Target sequence (a bacterial FeoA-like domain-containing protein): MVSLVEIKVGQRVEILDFIDSTVSRFFSCFGIEKGQQITCIAKPGPVIIQRNQQEIAVGRDLSKQIYVKVI

Starting minibinder sequence (87 residues): GVIIARAEAEVPDPEDPSVRARAEVSLEARPGLPPYVAVRIYDLRLPRGAPPRTLTIPEEDVDEPFLAWLARRSPEIARLVLAVLAQ

Folding the sequences together gives this model.
């Protein structure tokens, strides 16, 4: 288990959990939920994640608050 | 959610510059969330109603490295993002 900020470009991960419900609610509004698989496509400053036709830029502070596993 | 600012243009598709797309960029707010920029890219070859490709970024996370990355993919979309943030 690692945080989203730690993954490398090209890695595919499964979302395991969020640090608290506020963080969970924020990502849920953009369709990012526990159990989903996402790919890191870039890390220019924020971590850019992709699922299907949806890309989301996640700032470094928020990326530390999402727990994932590399798959 | 509430749209605070909006811009749109026909642009070359970021994934294939020979294809035309419509980019809609908005600065949006929802209760309980920080403001965020939403980019919606509609491939003009597809039927009306086809879902767009999207890019979402919280306003606070729009920094120079992000804009440089975005501009390499599409200078036109990067300009739209800057335009909505300037409003």

All structures and effects on binding were computed rather than measured. In the starting model, the binder's fourth strand paired with a target strand, with binder Thr54 and Thr56 forming backbone hydrogen bonds along target Gln53, Glu55 and Ala57. Binder Leu33, Pro34 and Tyr36 covered a helical patch made of target Phe26, Cys29 and Phe30. From the binder's helix, Pro65, Phe66 and Trp69 met a nonpolar surface made of target Ala42, Pro44, Pro46, Ile48 and Ala57, while binder Arg73 formed a salt bridge with target Glu55.

Step 1 introduced L33F/I57R into the binder, and predicted affinity was severely compromised. Leu33 had rested against target Phe26, Cys29 and Phe30, and Ile57 against target Ala57, but the variant could not be placed reliably. A long, charged side chain may fit poorly beside that alanine, although the two changes were not separated. The starting design remained the current lead.

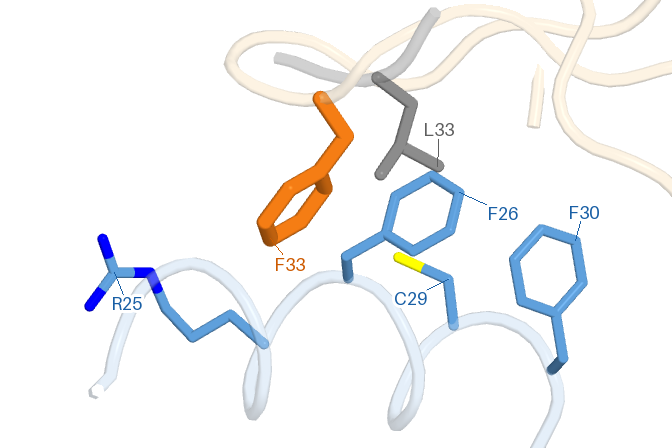
L33F, with the old side chain in gray, the new one in orange, and target Arg25, Phe26, Cys29 and Phe30 in blue. Dashes in these pictures mark polar contacts in a single prediction; the text goes by what most predictions agree on, which may be fewer bonds.

With L33F/P65A in step 2, affinity was expected to decrease. Phe33 kept the loop's contact with target Phe26 but exchanged Cys29 and Phe30 for Arg25. In the binder's helix, Ala65 only grazed target Pro44 and Gly45, whereas proline had packed against Pro44. Either loss of nonpolar contact could have been responsible.

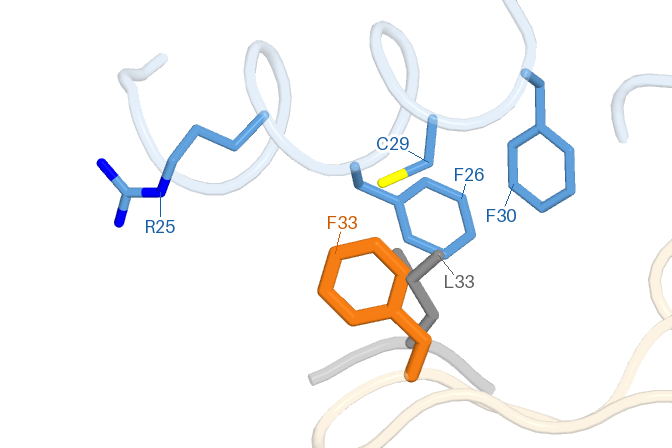
L33F beside target Arg25, Phe26, Cys29 and Phe30.

The R53V/P65E variant of step 3 was expected to bind much more weakly than the current lead. Val53 still touched target Gln53 and Glu65 still touched target Pro44, so the contacts alone did not explain the drop. A carboxylate against a nonpolar proline ring was one possible cost.

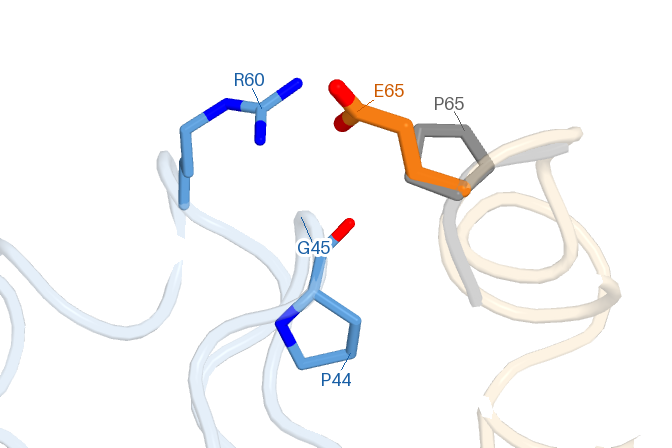
P65E with target Pro44, Gly45 and Arg60.

Relative to the current lead, L55R in step 4 sharply lowered predicted affinity. Leu55, in the middle of the pairing strand, had lain against target Glu55. Arginine might seem a natural partner for that acid, yet no dependable complex emerged, suggesting that leucine's packing mattered more than an opposite charge.

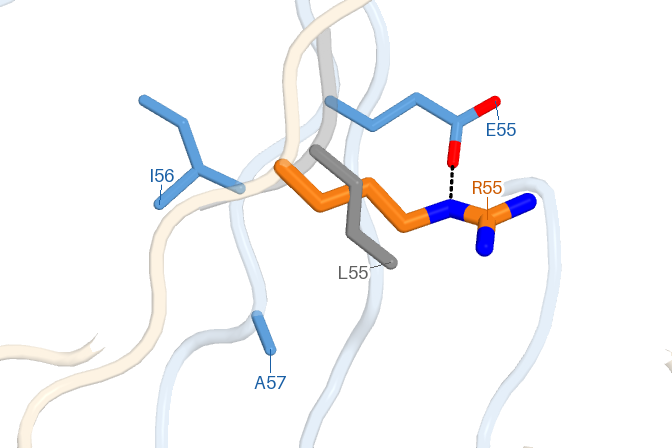
L55R with target Glu55, Ile56 and Ala57.

Step 5 modified the binder through R6D, and modelled affinity held steady. This first-strand position made no persistent target contact with either side chain, consistent with its tolerance of a charge reversal. The current lead was retained.

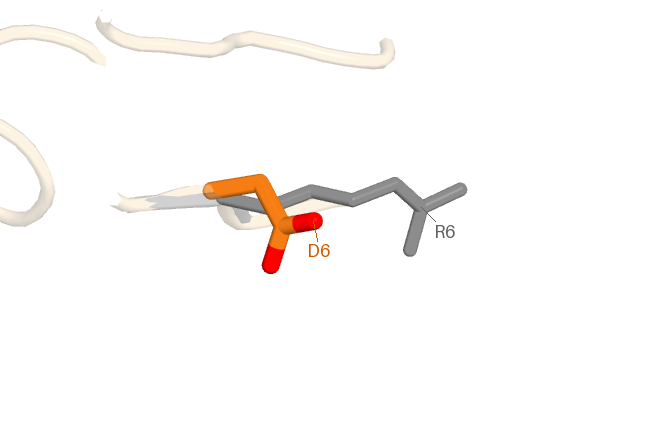
R6D, with no target residue near enough to be drawn.

Predicted affinity after R53I/I57R, in step 6, was greatly reduced. Binder Arg53 and Ile57 had contacted target Gln53 and Ala57, respectively, and the variant had no well-defined binding mode. The recurrence of I57R from step 1 cast suspicion on that change without isolating it.

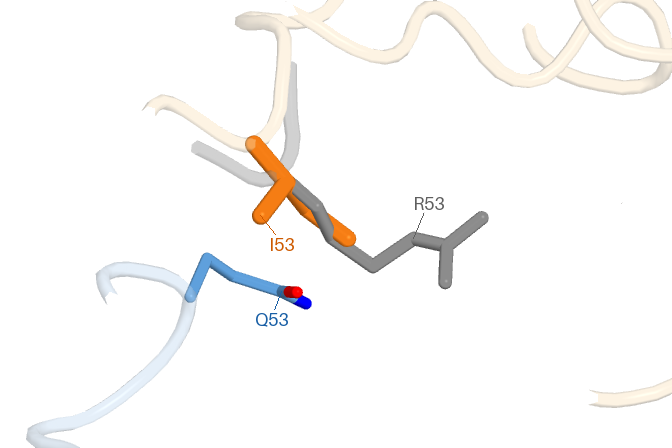
R53I near target Gln53, with the variant superimposed on the earlier design's pose.

In step 7, P65I left computed affinity badly compromised. Ile65 still met target Pro44, but neighbouring binder Phe66 lost its contact with target Ala57. Hydrophobicity was apparently not enough. Proline's compact ring may help seat this end of the helix, an interpretation that also fitted the variants carrying alanine and glutamate here.

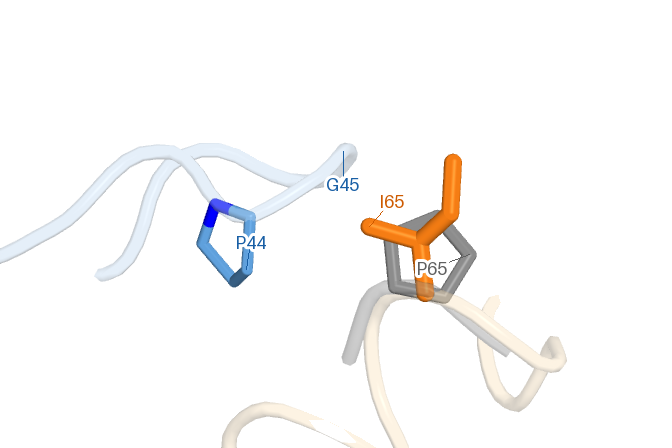
P65I with target Pro44 and Gly45.

With R73H in step 8, affinity was predicted to decrease. The salt bridge from binder Arg73 to target Glu55 disappeared, and histidine found no lasting contact in its place. Being shorter and mostly uncharged, it probably lacked both the reach and the attraction of arginine.

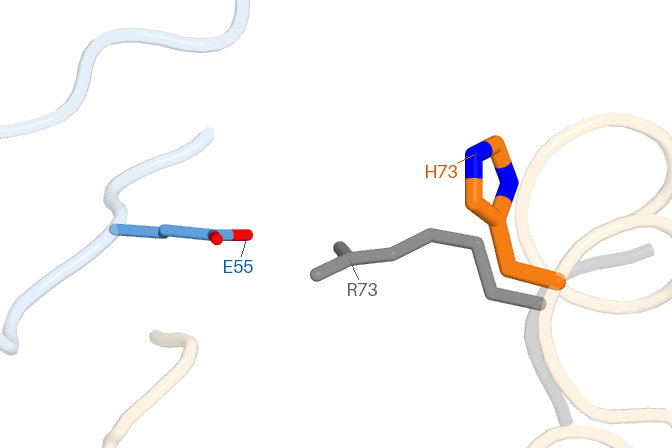
R73H with target Glu55.

The R73A variant of step 9 was expected to bind more weakly than the current lead. Alanine likewise gave up the bridge to target Glu55 and made no stable contact. Similar losses with a ring and a methyl group pointed to the missing charge pair as the common cause.

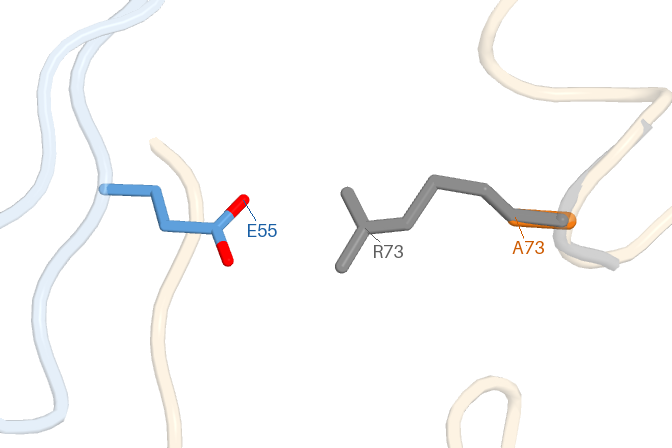
R73A with target Glu55.

Against the current lead, T54S/R73Y in step 10 greatly lowered modelled affinity. Ser54 preserved the backbone hydrogen bonds to target Gln53 and Glu55, whereas Tyr73 no longer engaged target Glu55. The loss exceeded those of steps 8 and 9, but the extra cost could have come from serine, tyrosine or both.

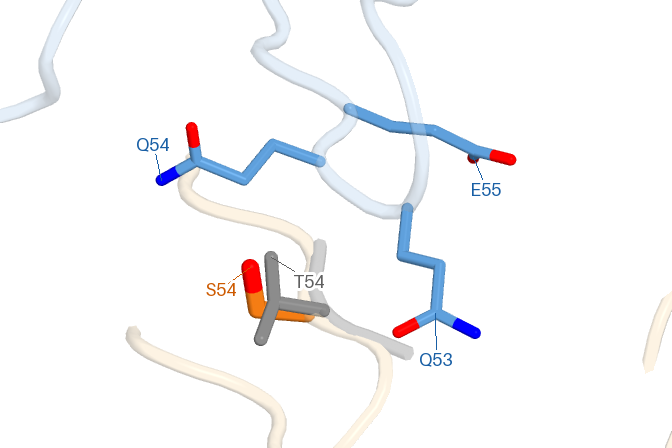
T54S with target Gln53, Gln54 and Glu55.

Step 11 altered the pairing strand through T56V/I57V, and predicted affinity stayed about level. Like threonine, Val56 touched target Phe30 and bonded through its backbone to target Glu55 and Ala57, while Val57 kept isoleucine's contact with that alanine. Both changes preserved the β-branching that suits strands, and the threonine hydroxyl appeared dispensable. Neither was carried forward.

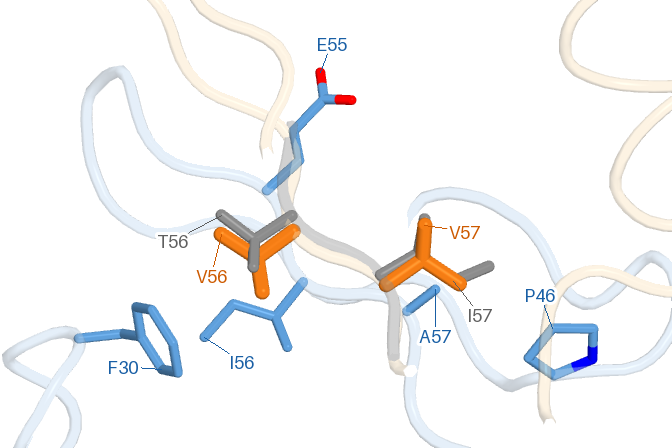
T56V/I57V with target Phe30, Pro46, Glu55, Ile56 and Ala57.

Computed affinity after F66M, in step 12, was essentially unchanged. Methionine took over phenylalanine's contacts with target Pro46, Ile48 and Ala57, although binder Asp61 stopped packing against target Gly59. A flexible nonpolar chain thus seemed an adequate substitute for the ring, but the current lead kept Phe66.

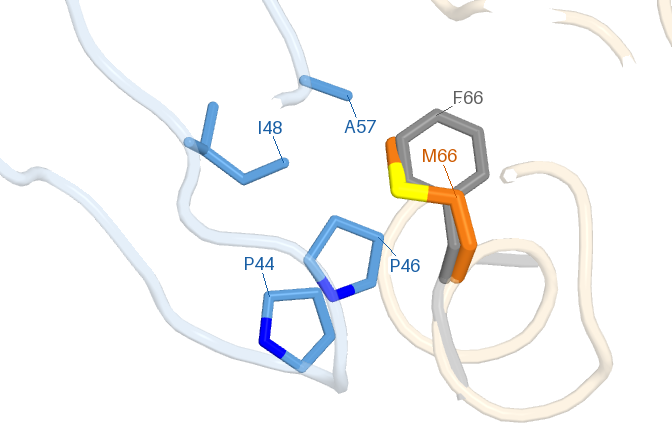
F66M with target Pro44, Pro46, Ile48 and Ala57.

For I57K/R73Y in step 13, predicted affinity was severely compromised. The changes replaced the binder's nonpolar partner for target Ala57 and its ionic partner for target Glu55, and no trustworthy arrangement of the complex was obtained. Because the Tyr73 variant of step 10 had still docked, a positive charge at binder position 57 was again the likelier disruption.

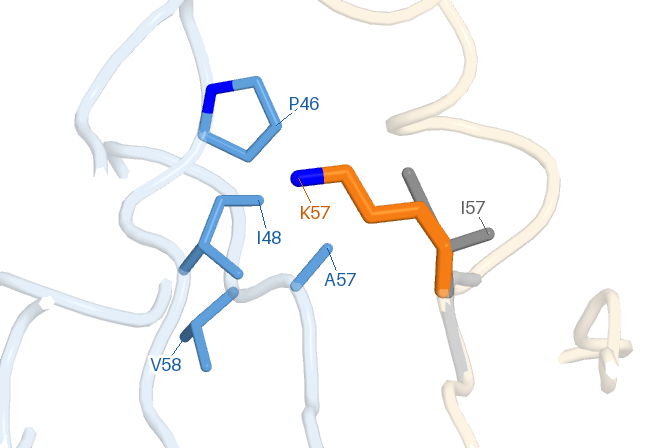
I57K near target Pro46, Ile48, Ala57 and Val58, with the variant superimposed on the earlier design's pose.

With T54N in step 14, affinity was expected to decline. Asn54 retained the backbone bonds to target Gln53 and Glu55 and even added contact with target Gln54, so no lost contact accounted for the result. Asparagine, like serine, favors strand geometry less than threonine does, which may have weakened the pairing.

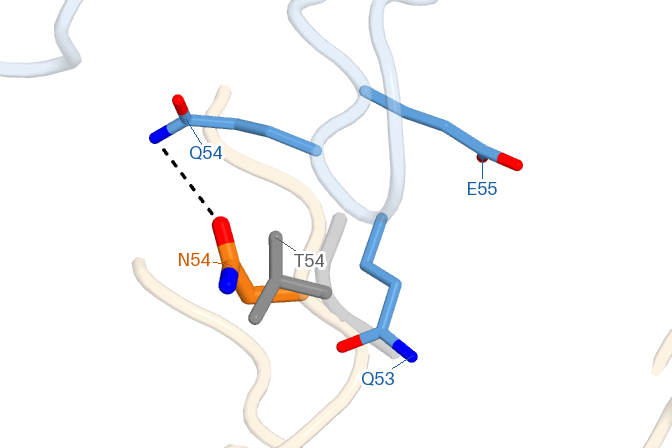
T54N with target Gln53, Gln54 and Glu55.

The G1M/R6D variant of step 15 was expected to bind more tightly than the current lead. Neither the binder's N-terminal residue nor position 6 contacted the target consistently, before or after, leaving the gain unexplained by the interface. Since R6D alone had been neutral, Met1 presumably contributed, by itself or together with Asp6. This variant became the current lead.

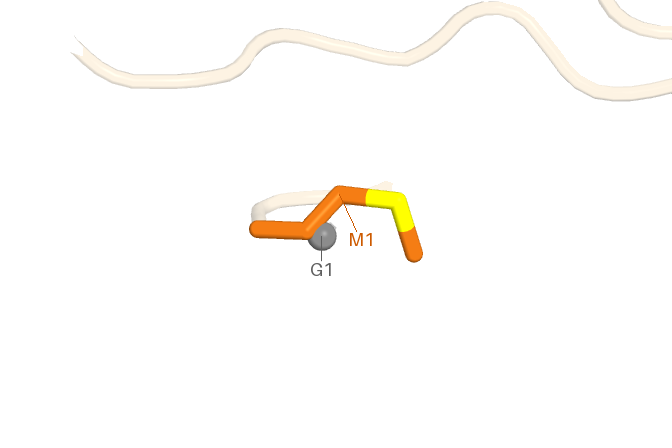
G1M, with no target residue near enough to be drawn.

From that new baseline, F66H in step 16 sharply lowered predicted affinity. His66 still reached target Pro46, Ile48 and Ala57, but binder Pro65 lost its contact with target Pro44. Given that methionine had been tolerated, this patch seemed to require a nonpolar side chain more than an aromatic one, making the polar imidazole a poor match.

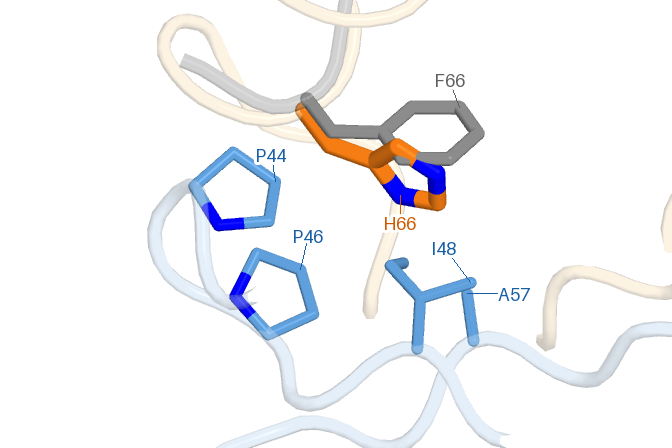
F66H with target Pro44, Pro46, Ile48 and Ala57.

Step 17 modified the fourth strand through P58R, and modelled affinity rose. Pro58 had touched target Phe26, whereas arginine reached both Phe26 and Leu62, and binder Leu33 gained contact with target Arg25. Arginine's long aliphatic stem may have covered more of this nonpolar helical surface, and removing proline may also have relaxed the strand. The change joined G1M/R6D in the current lead.

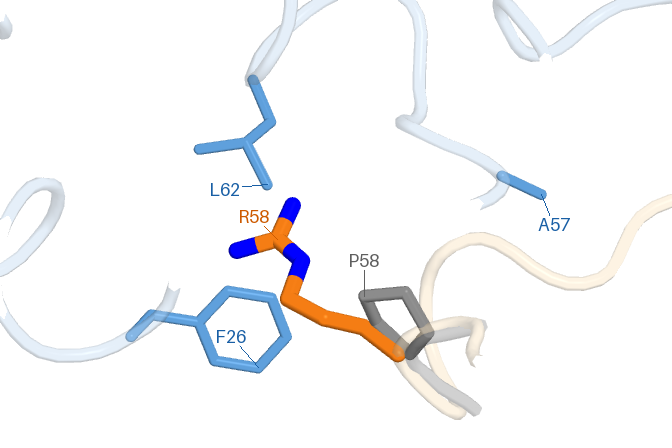
P58R with target Phe26, Ala57 and Leu62.

Predicted affinity after T54S/R73F, in step 18, was greatly reduced. Ser54 kept its backbone bonding to target Glu55 but not to Gln53, and Phe73 offered nothing in place of the salt bridge. Binder Leu33 also lost contact with target Arg25. Binder Glu15 no longer sat near the like-charged target Glu55, but any relief was evidently insufficient. As in step 10, the two changes could not be weighed separately.

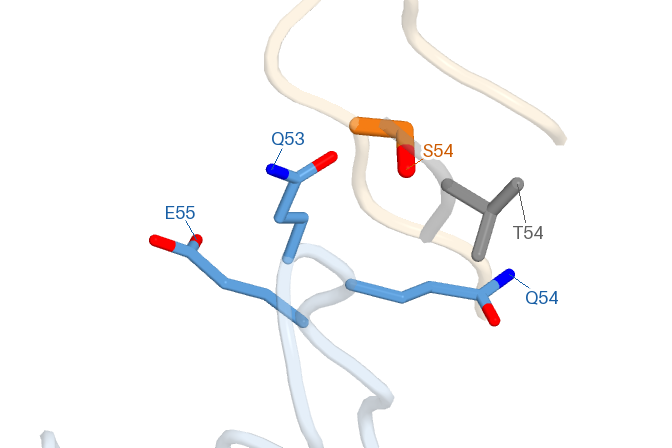
T54S with target Gln53, Gln54 and Glu55.

In step 19, L55P/T56A left computed affinity severely compromised. Leu55 had lain against target Glu55, and Thr56 had touched target Phe30 while pairing with Glu55 and Ala57. The variant's position on the target was uncertain. Proline lacks an amide hydrogen and distorts strands, while alanine offers little packing surface, so either could have undone the pairing. The current lead was kept.

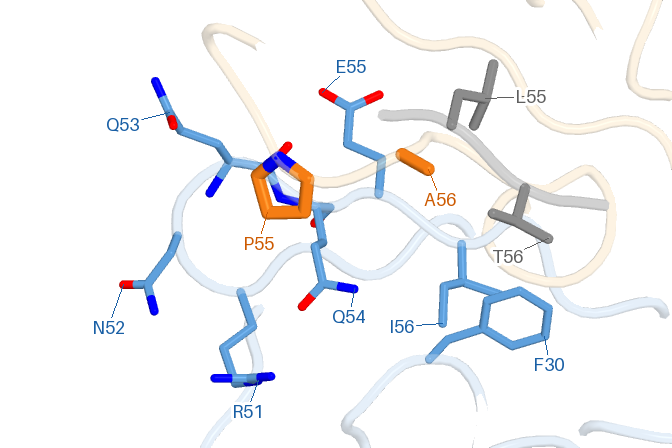
L55P/T56A near target Phe30, Arg51, Asn52, Gln53, Gln54, Glu55 and Ile56, with the variant superimposed on the earlier design's pose.

The best design carried G1M/R6D/P58R. Its interface was modelled with confidence, and it was predicted to bind far better than the starting design.

Final sequence: MVIIADAEAEVPDPEDPSVRARAEVSLEARPGLPPYVAVRIYDLRLPRGAPPRTLTIREEDVDEPFLAWLARRSPEIARLVLAVLAQ

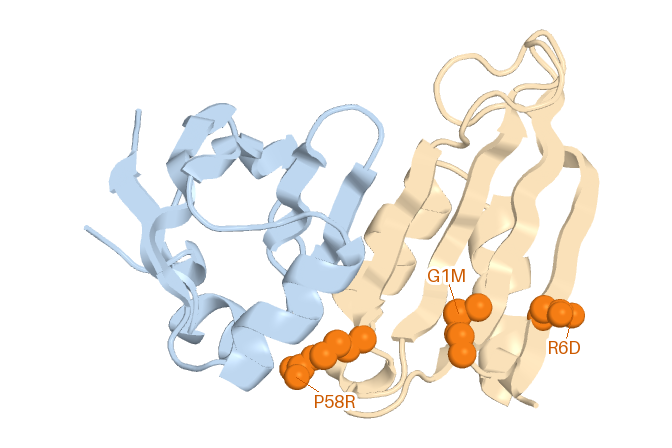
The whole final complex, with the target in pale blue, the binder in pale orange and the side chains changed by G1M/R6D/P58R as orange spheres.

Overall, the predictions favored a binder that paired a regular strand with target Gln53 to Ala57 and covered the nonpolar patches nearby. That strand did best with strand-forming side chains: threonine at binder position 54, leucine at 55, threonine or valine at 56, and isoleucine or valine at 57. Binder Arg58 extended coverage to target Leu62, while Leu33, Pro34 and Tyr36 covered the region around target Phe26 and Phe30. In the binder's helix, the models preferred Pro65 against target Pro44, phenylalanine or methionine at 66 alongside the unvaried Trp69, and Arg73 opposite target Glu55. G1M/R6D helped without an evident contact. The predictions argued against arginine at 55, asparagine at 54, histidine at 66 and replacement of Pro65 or Arg73. On the evidence of combined changes only, they also disfavored a positive charge at 57, serine at 54, proline at 55 and phenylalanine at 33.